# Substitutions in a minibinder designed against a diguanylate cyclase

The target was a diguanylate cyclase from *Copranaerobaculum intestinale*, possibly a single domain of the protein.

Target sequence: MFLMLDIDYFKQYNDLYGHVQGDVCIQKIANLIQKISHEENAISIRYGGEEFLVVKFSKHPFSAEAFAKKLLEAIKKEHIERSDTEQGCVSISAGLWYQKLHSIHHIEQGIKYADEALYEAKNAGRDQIVRSSCFDEMKDMSS

Starting sequence of the 69-residue minibinder: DKIKEIKKLLKELKKASKEVKRNPGSKKLKRKRKRIIIEILKLIYELVEEDELPQPFFDFINKPLISVQ

In silico complex, binder last:
Amino acid sequence: MFLMLDIDYFKQYNDLYGHVQGDVCIQKIANLIQKISHEENAISIRYGGEEFLVVKFSKHPFSAEAFAKKLLEAIKKEHIERSDTEQGCVSISAGLWYQKLHSIHHIEQGIKYADEALYEAKNAGRDQIVRSSCFDEMKDMSS
Amino acid sequence: DKIKEIKKLLKELKKASKEVKRNPGSKKLKRKRKRIIIEILKLIYELVEEDELPQPFFDFINKPLISVQ
Repeated sequence: MFLMLDIDYFKQYNDLYGHVQGDVCIQKIANLIQKISHEENAISIRYGGEEFLVVKFSKHPFSAEAFAKKLLEAIKKEHIERSDTEQGCVSISAGLWYQKLHSIHHIEQGIKYADEALYEAKNAGRDQIVRSSCFDEMKDMSS
Repeated sequence: DKIKEIKKLLKELKKASKEVKRNPGSKKLKRKRKRIIIEILKLIYELVEEDELPQPFFDFINKPLISVQ
């Protein structure tokens, strides 16, 4: 499982509240992601300034969508106030790729597909998860 | 010894994160940092596939990875 996450409208949050408050917001979100990822035996990474990567390697099937939903709901439940959105609180968007890995080389592809799905989540209105349908074997056939 | 290599790469990641912080406009430094992250993930994947992941591993790995920057 590869899950790319980004804080919705974070530049506007910083513009409104300043960088010190933006750093507090990031830290709260990072702590929630770390806590939930630890409970799920997943790896959580601050991949960029407002971008997080969550990775779980498992030999057994699990509900990757339930895990991703748990993250998004926990962040909304934290209710980090912001006056510039209708919800009045900070939310995140996520791109999910959950496929069986056949080789170590698929790690970079998993990151790429999760990132592309995140872009789609943002375009679809944010505050949501988009699951990538990309599959390495089907990608080879479709080329 | 994969755990030892991960510890080495975590130190390299901390250094790379400081370099990005000092020069946030550098795409080269950001790519270097991301490459280190990918190498760490490759080693973790191998440990999982070999059933060699120690029980307290996630306490060890998550704090450096999430708090780096």

The site comprised a hydrophobic patch on the target (Ile43, Ile45, Val55, Phe57, Ile104 and Ile107), a strand and loop running from Ser44 to Tyr47, and polar residues including His38, Asn41, Lys59 and Glu108. The binder laid its second helix across the patch and its third beside the strand. All structures and binding effects were computed, and none was tested by experiment.

Each step altered the working design, the best sequence up to that point, and was compared with it. Substitutions always refer to the binder.

## Step 1: Lys42→Gln + Ile44→Leu

With this pair, the predicted interface became neither stronger nor weaker. Gln42 still lay against target Ile104 and Ile107 but lacked lysine's salt bridge to target Glu108. Leu44 kept target Ile43 and lost Phe57. Neither lost contact appeared essential, and the working design was unchanged.

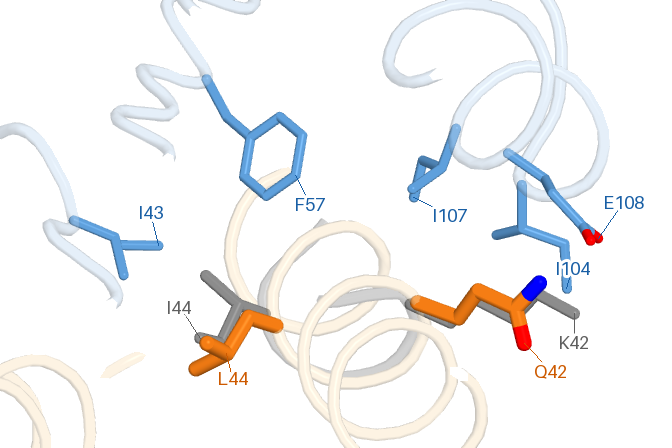
Lys42→Gln + Ile44→Leu near target Ile43, Phe57, Ile104, Ile107 and Glu108, with old side chains gray, new ones orange and target residues blue. Only one of the repeated predictions is pictured each time, with dashes for its possible hydrogen bonds; the text follows the consensus of the predictions, so the two can differ.

## Step 2: Phe58→Gln + Asp59→Asn

The computed consequence was preserved binding, and the pair was not adopted. In the third helix, Phe58 had covered target Asn41, Ala42 and Ile43, whereas glutamine only grazed His38 and Asn41. Asn59 lost aspartate's hydrogen bond to target His38. These contacts evidently could be spared.

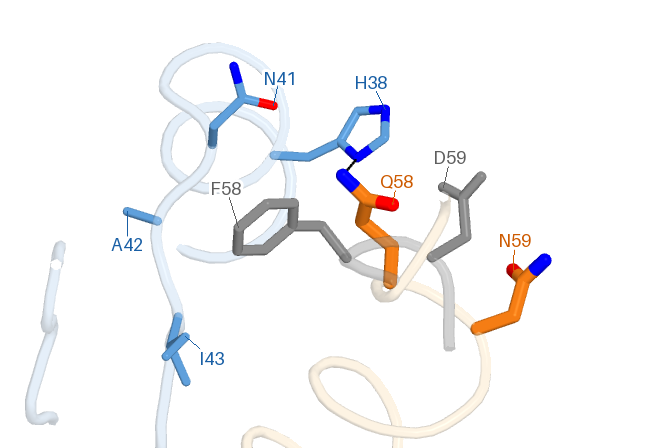
Phe58→Gln + Asp59→Asn beside target His38, Asn41, Ala42 and Ile43.

## Step 3: Asp51→Asn + Phe58→Ile

Against the working design, this variant tied on predicted affinity and was set aside. In the binder's loop, Asn51 replaced a salt bridge to target Lys59 with a hydrogen bond. Ile58 made no lasting contact, but binder Val68 reached target Ile26, Gln27 and Arg46, perhaps compensating.

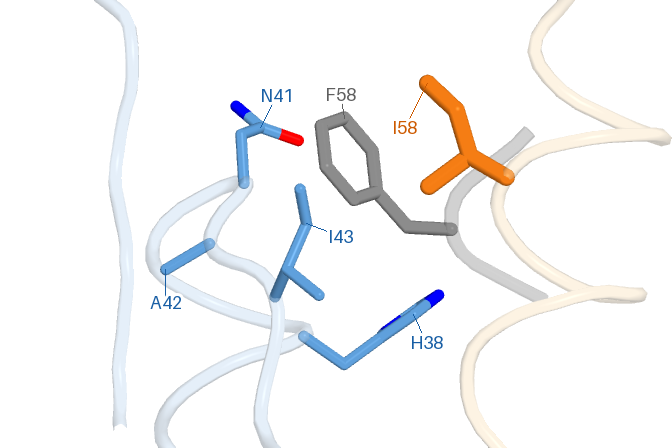
Phe58→Ile beside target His38, Asn41, Ala42 and Ile43.

## Step 4: Arg35→Met + Ile38→Val

The modeled interface remained about as strong, and neither substitution was kept. Arg35 had no stable partner, and methionine merely brushed target Glu108. Val38, one carbon smaller than isoleucine, maintained its contact with that glutamate.

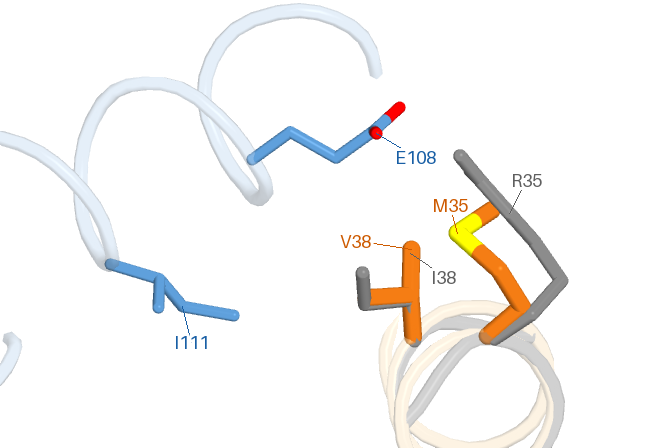
Arg35→Met + Ile38→Val near target Glu108 and Ile111.

## Step 5: Leu41→Ala + Ile66→Val

The predicted result was weakened binding, so the pair was discarded. Leu41 had nestled among target Ile43, Ile45, Val55 and Ile107, where alanine was too short to reach effectively. Val66 lost isoleucine's contacts with target Ile45 and Phe52. Poorer hydrophobic filling probably explained the decline, although either position could have been responsible.

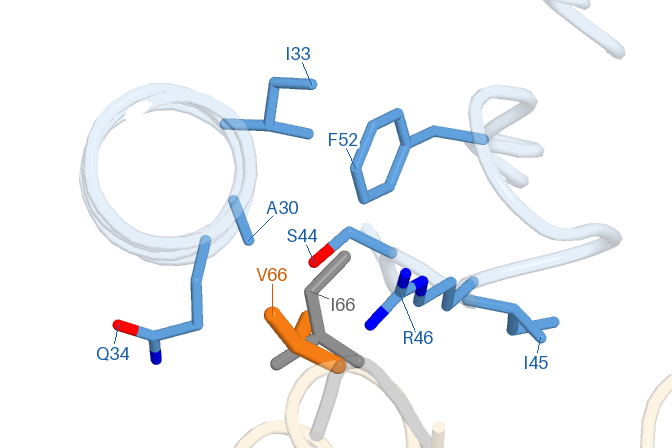
Ile66→Val near target Ala30, Gln34, Ser44, Ile45 and Phe52.

## Step 6: Lys34→Ile + Ile38→Tyr

This variant matched the working design in predicted affinity and did not replace it. Ile34 rested on target Tyr47, as lysine had. Tyr38 added a hydrogen bond to that tyrosine and a contact with target Ile111. Binder Ile37, Leu41 and Lys42 each lost a contact, possibly canceling the gains.

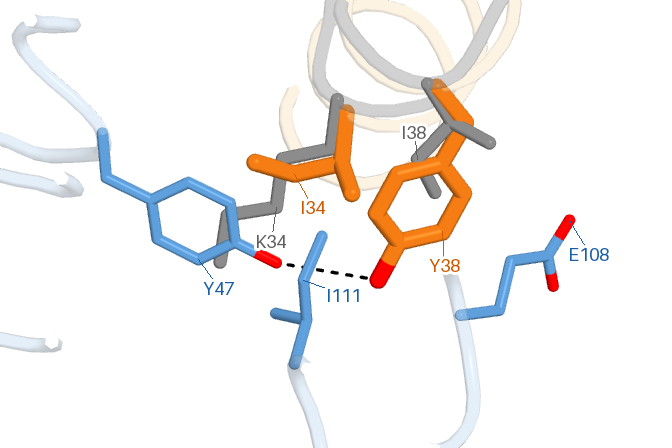
Lys34→Ile + Ile38→Tyr near target Tyr47, Glu108 and Ile111.

## Step 7: Phe58→Tyr + Gln69→Trp

These substitutions left the computed interface no stronger or weaker and were dropped. Tyr58 gained a hydrogen bond to the backbone of target Asn41 but lost Ile43. The terminal tryptophan extended glutamine's contact with target Arg46 to Gly48 and Gly49, without evident benefit.

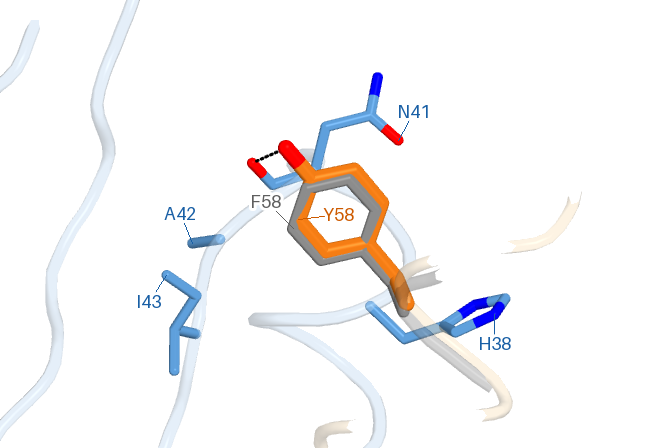
Phe58→Tyr beside target His38, Asn41, Ala42 and Ile43.

## Step 8: Lys34→Met + Phe58→Ile

Weakened binding was the modeled consequence, and the working design stood. Met34 still met target Tyr47, but binder Ile37 no longer did, and Ile58 again found no partner. Because Phe58→Ile had been tolerated in step 3, its cost, if any, seemed to depend on the accompanying changes.

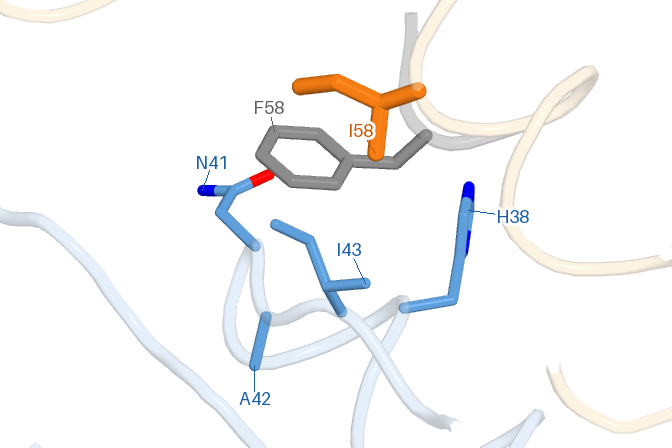
Phe58→Ile near target His38, Asn41, Ala42 and Ile43.

## Step 9: Arg33→Leu + Glu46→Arg + Val48→Ala + Phe58→Ile

This variant lost on predicted affinity and was rejected. Leu33 could not reproduce arginine's hydrogen bonds to the backbone of target Arg46 and Tyr47. Ala48 lost valine's contact with target Phe57, and Ile58 was disengaged, although binder Arg46 still touched target Ile104. The losses plausibly added up, but their shares could not be separated.

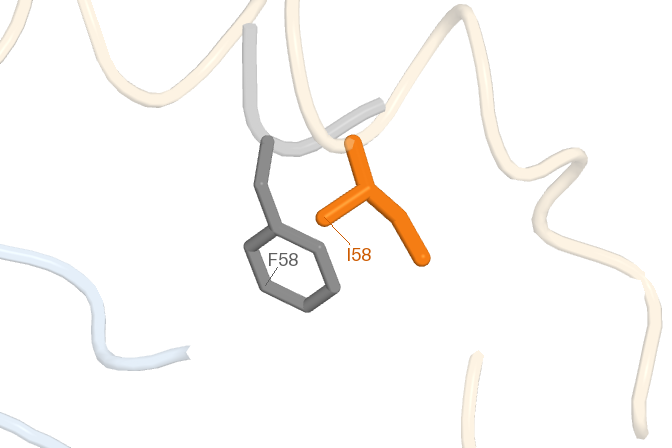
Phe58→Ile, with the old binder overlaid on the new pose and no target residue near enough to draw.

## Step 10: Glu46→Gln + Asp51→Gly

The interface was predicted to hold its strength, and the pair was not retained. Gln46 lay against target Ile104 just as glutamate had. Gly51 gave up the salt bridge to target Lys59, while binder Gln55 formed hydrogen bonds to target His38. As in step 3, that bridge appeared dispensable.

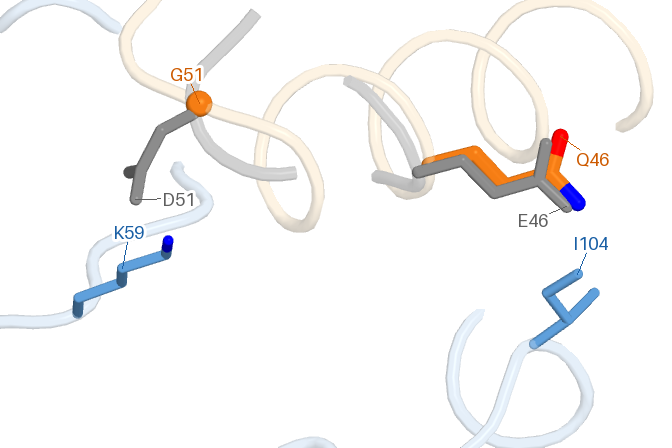
Glu46→Gln + Asp51→Gly near target Lys59 and Ile104.

## Step 11: Ile37→Trp + Glu49→Asp

The computed effect was weakened binding, and both substitutions were abandoned. Trp37 added target Leu53 and Ile111 to isoleucine's partners, Ile45 and Tyr47. Asp49 kept the backbone hydrogen bond to target Lys59. However, binder Arg33 lost a hydrogen bond and Lys42 its salt bridge, suggesting that the bulky ring disturbed the seating of the helix.

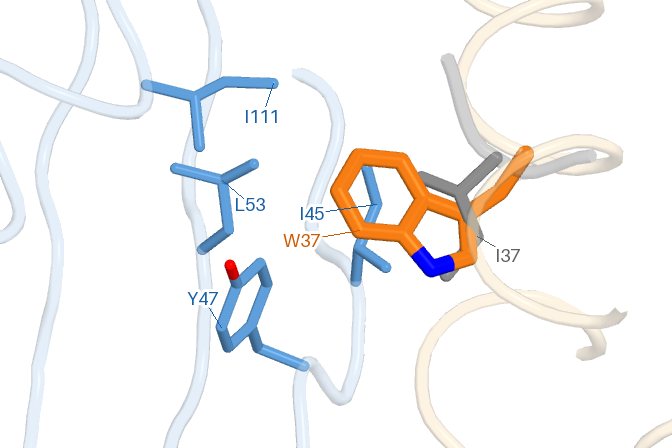
Ile37→Trp among target Ile45, Tyr47, Leu53 and Ile111.

## Step 12: Lys34→Arg + Glu46→Leu + Lys63→Arg + Pro64→Thr

This variant won on predicted affinity by a large margin and became the working design. Arg34 stayed against target Tyr47 and added a salt bridge to target Glu51. Leu46 offered target Ile104 a nonpolar partner in place of a charged one.

Arg63 only skimmed target Gln34, and position 64 made no lasting contact before or after. Nearby, however, binder Asn62 and Ile66 gained hydrogen bonds to target Ser44. Replacing the rigid proline may have let this segment settle against the strand, but no substitution could be credited individually.

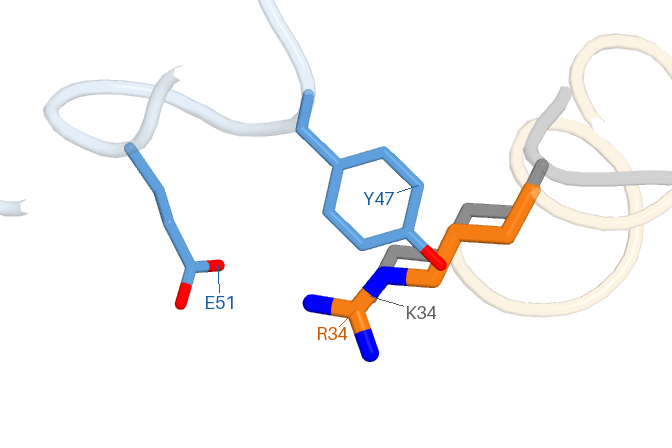
Lys34→Arg beside target Tyr47 and Glu51.

## Step 13: Tyr45→Phe + Glu49→Gln

With this pair, the modeled interface grew neither stronger nor weaker, and the working design stood. Phe45 lost tyrosine's hydrogen bond to the backbone of target Leu101 but kept its contacts with Phe57, Leu101, Ser103, Ile104 and Ile107. Gln49 bonded to target Lys59 through its backbone. The ring at position 45 apparently mattered more than the hydroxyl.

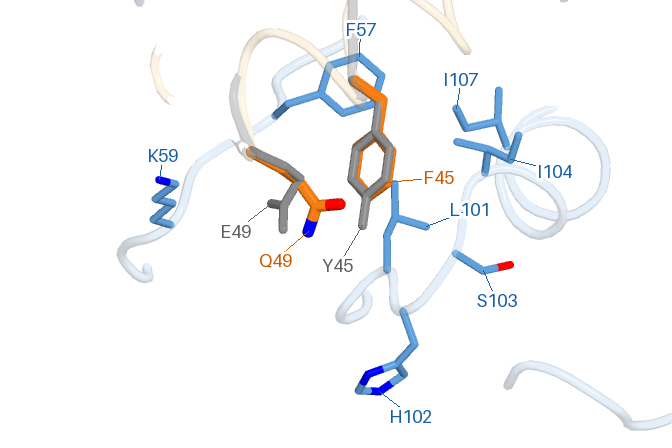
Tyr45→Phe + Glu49→Gln near target Phe57, Lys59, Leu101, Ile104 and Ile107.

## Step 14: Ile61→Leu + Val68→Met

The predicted consequence was strengthened binding, and both substitutions were carried forward. Leu61 lost isoleucine's faint contact with target Ile43, and Met68, like valine, scarcely reached target Arg46. Binder Asn62 gained a contact with target His38 but lost a hydrogen bond to Ala42. The contacts did not explain the improvement.

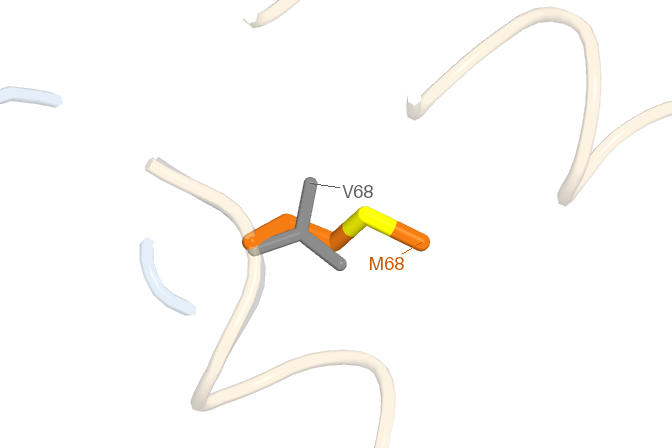
Val68→Met, with no target residue close enough to be shown.

## Step 15: Leu41→Glu + Leu46→Ile + Arg63→Lys + Met68→Asn

Against the working design, this variant lost heavily on predicted affinity and was discarded. Glu41 placed a carboxylate beside target Ile45 and Val55 and lost leucine's contact with Ile107. Ile46 still met target Ile104, while Lys63 and Asn68 lost only marginal contacts. Burying a charge in the hydrophobic patch was the likeliest cause, though it was not tested alone.

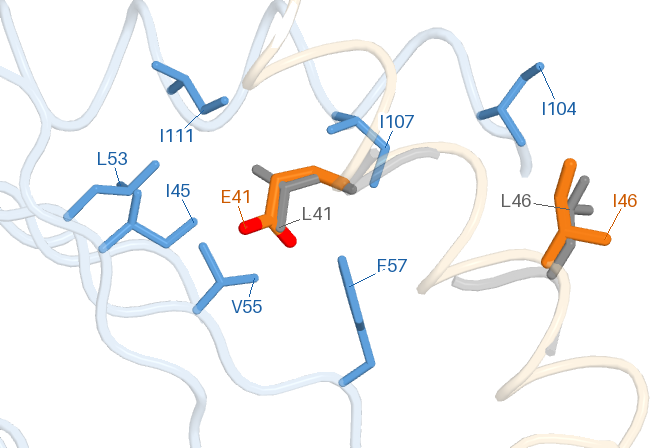
Leu41→Glu + Leu46→Ile near target Ile45, Val55, Ile104 and Ile107.

## Step 16: Arg33→Tyr + Glu49→Gln

The computed interface was about as strong as before, and the pair was not adopted. Tyr33 kept a hydrogen bond to the backbone of target Arg46 and leaned on Tyr47, whose backbone now bonded to binder Arg34. Gln49 preserved the backbone link to target Lys59. Unlike leucine, tyrosine could donate a hydrogen bond, which may explain its tolerance at position 33.

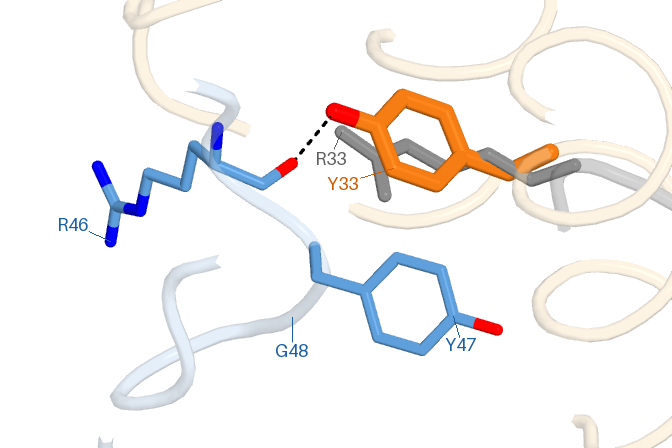
Arg33→Tyr beside target Arg46, Tyr47 and Gly48.

## Step 17: Arg34→Glu + Asp59→Glu

Preserved binding was the predicted result, leaving the working design unchanged. Glu34 still lay against target Tyr47, while Glu59 lost aspartate's hydrogen bond to target His38. Arg34's salt bridge to target Glu51 was already absent from the working design's model, and the tolerated charge reversal argued against its being essential.

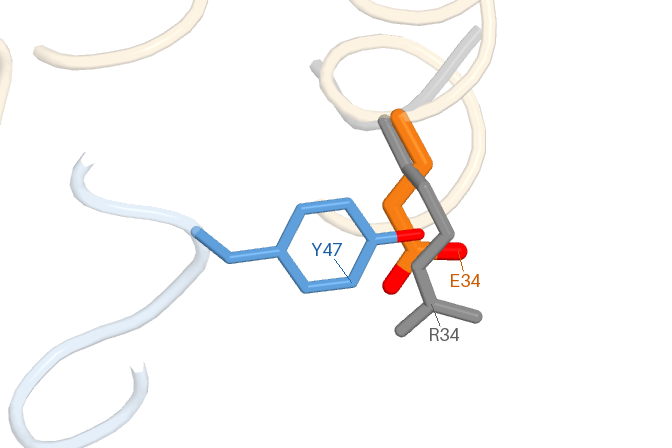
Arg34→Glu beside target Tyr47.

## Step 18: Phe58→Gln + Ser67→Gln

This variant won on predicted affinity and became the working design. Gln58 kept phenylalanine's contact with target Ile43 and hydrogen-bonded to both the side chain and backbone of target Asn41. Gln67 bonded to target Gln27, where serine had found no partner, and binder Gln55 also engaged target Asn41. Phe58→Gln had brought no gain in step 2, so the benefit probably depended on Gln67 or the surrounding sequence.

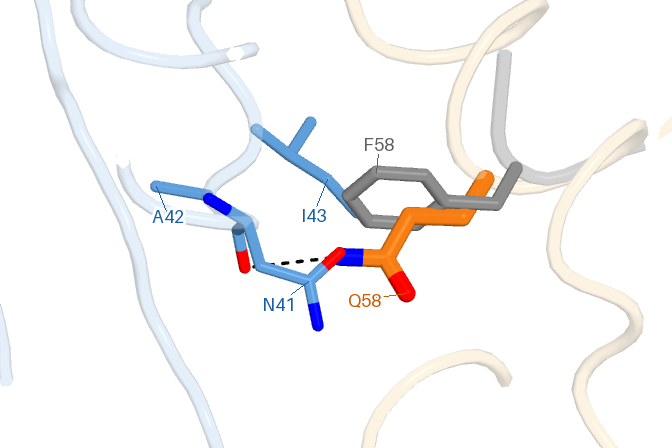
Phe58→Gln beside target Asn41, Ala42 and Ile43.

## Step 19: Arg34→Tyr + Gln58→His + Asp59→Glu + Arg63→Trp

Under these substitutions, the predicted interface became weaker, and they were rejected. Tyr34 added a hydrogen bond to target Glu108, Glu59 moved against target His38, and Trp63 remained marginal. His58 kept only the backbone bond to target Asn41. Binder Lys42 lost its salt bridge, Ile37 its contact with target Tyr47, and Asn62 a bond to target Ser44. These scattered losses may have outweighed the gains.

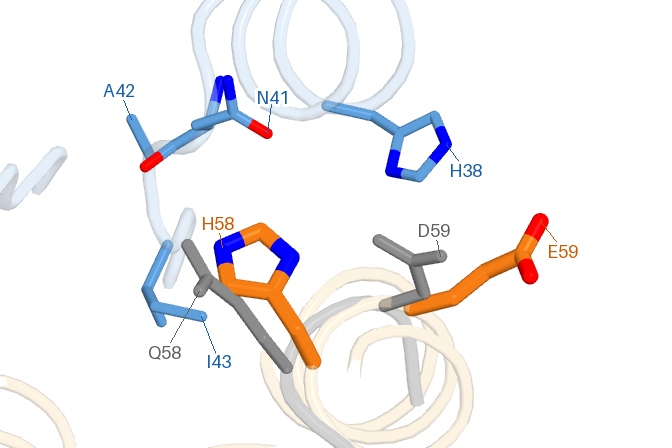
Gln58→His + Asp59→Glu near target His38, Asn41, Ala42 and Ile43.

## The resulting design

The best design came from step 18 and carried Lys34→Arg + Glu46→Leu + Phe58→Gln + Ile61→Leu + Lys63→Arg + Pro64→Thr + Ser67→Gln + Val68→Met. It was predicted to bind far better than the starting design, and its interface was modeled with confidence.

Final sequence: DKIKEIKKLLKELKKASKEVKRNPGSKKLKRKRRRIIIEILKLIYLLVEEDELPQPFQDFLNRTLIQMQ

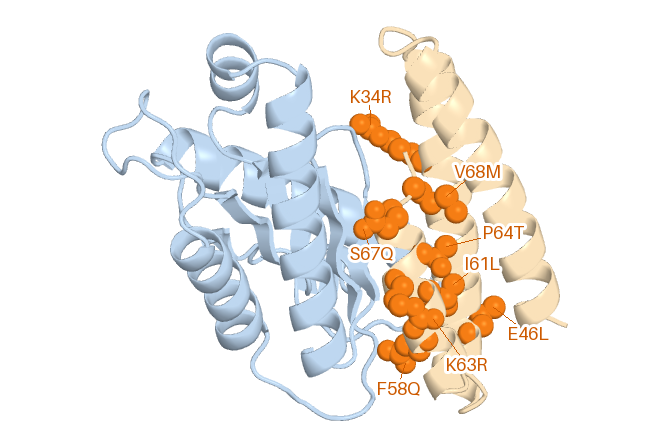
The whole final complex, with the target pale blue, the binder pale orange and side chains differing from the start as orange spheres.

## What the target wants from a binder

The predictions favored nonpolar side chains over the hydrophobic patch. In the binder, these were leucine at 41 against target Ile45, Val55 and Ile107, an aromatic ring at 45 between target Phe57 and Ile104, and medium-sized aliphatic residues at 37, 44, 46, 48 and 66.

Around the patch, they favored hydrogen bonding. Binder position 33 suited a donor to the backbone near target Arg46, while Asn62, Leu65 and Ile66 bonded along target Ser44 to Arg46. Glutamines at 58 and 67, introduced together, engaged target Asn41 and Gln27. The salt bridges from binder positions 34, 42 and 51 appeared less important.

The predictions disfavored variants with a small or charged residue at 41, tryptophan at 37, or several contacts removed at once. Since every substitution had a companion, these preferences remained inferences, and added contacts alone did not guarantee better predicted binding.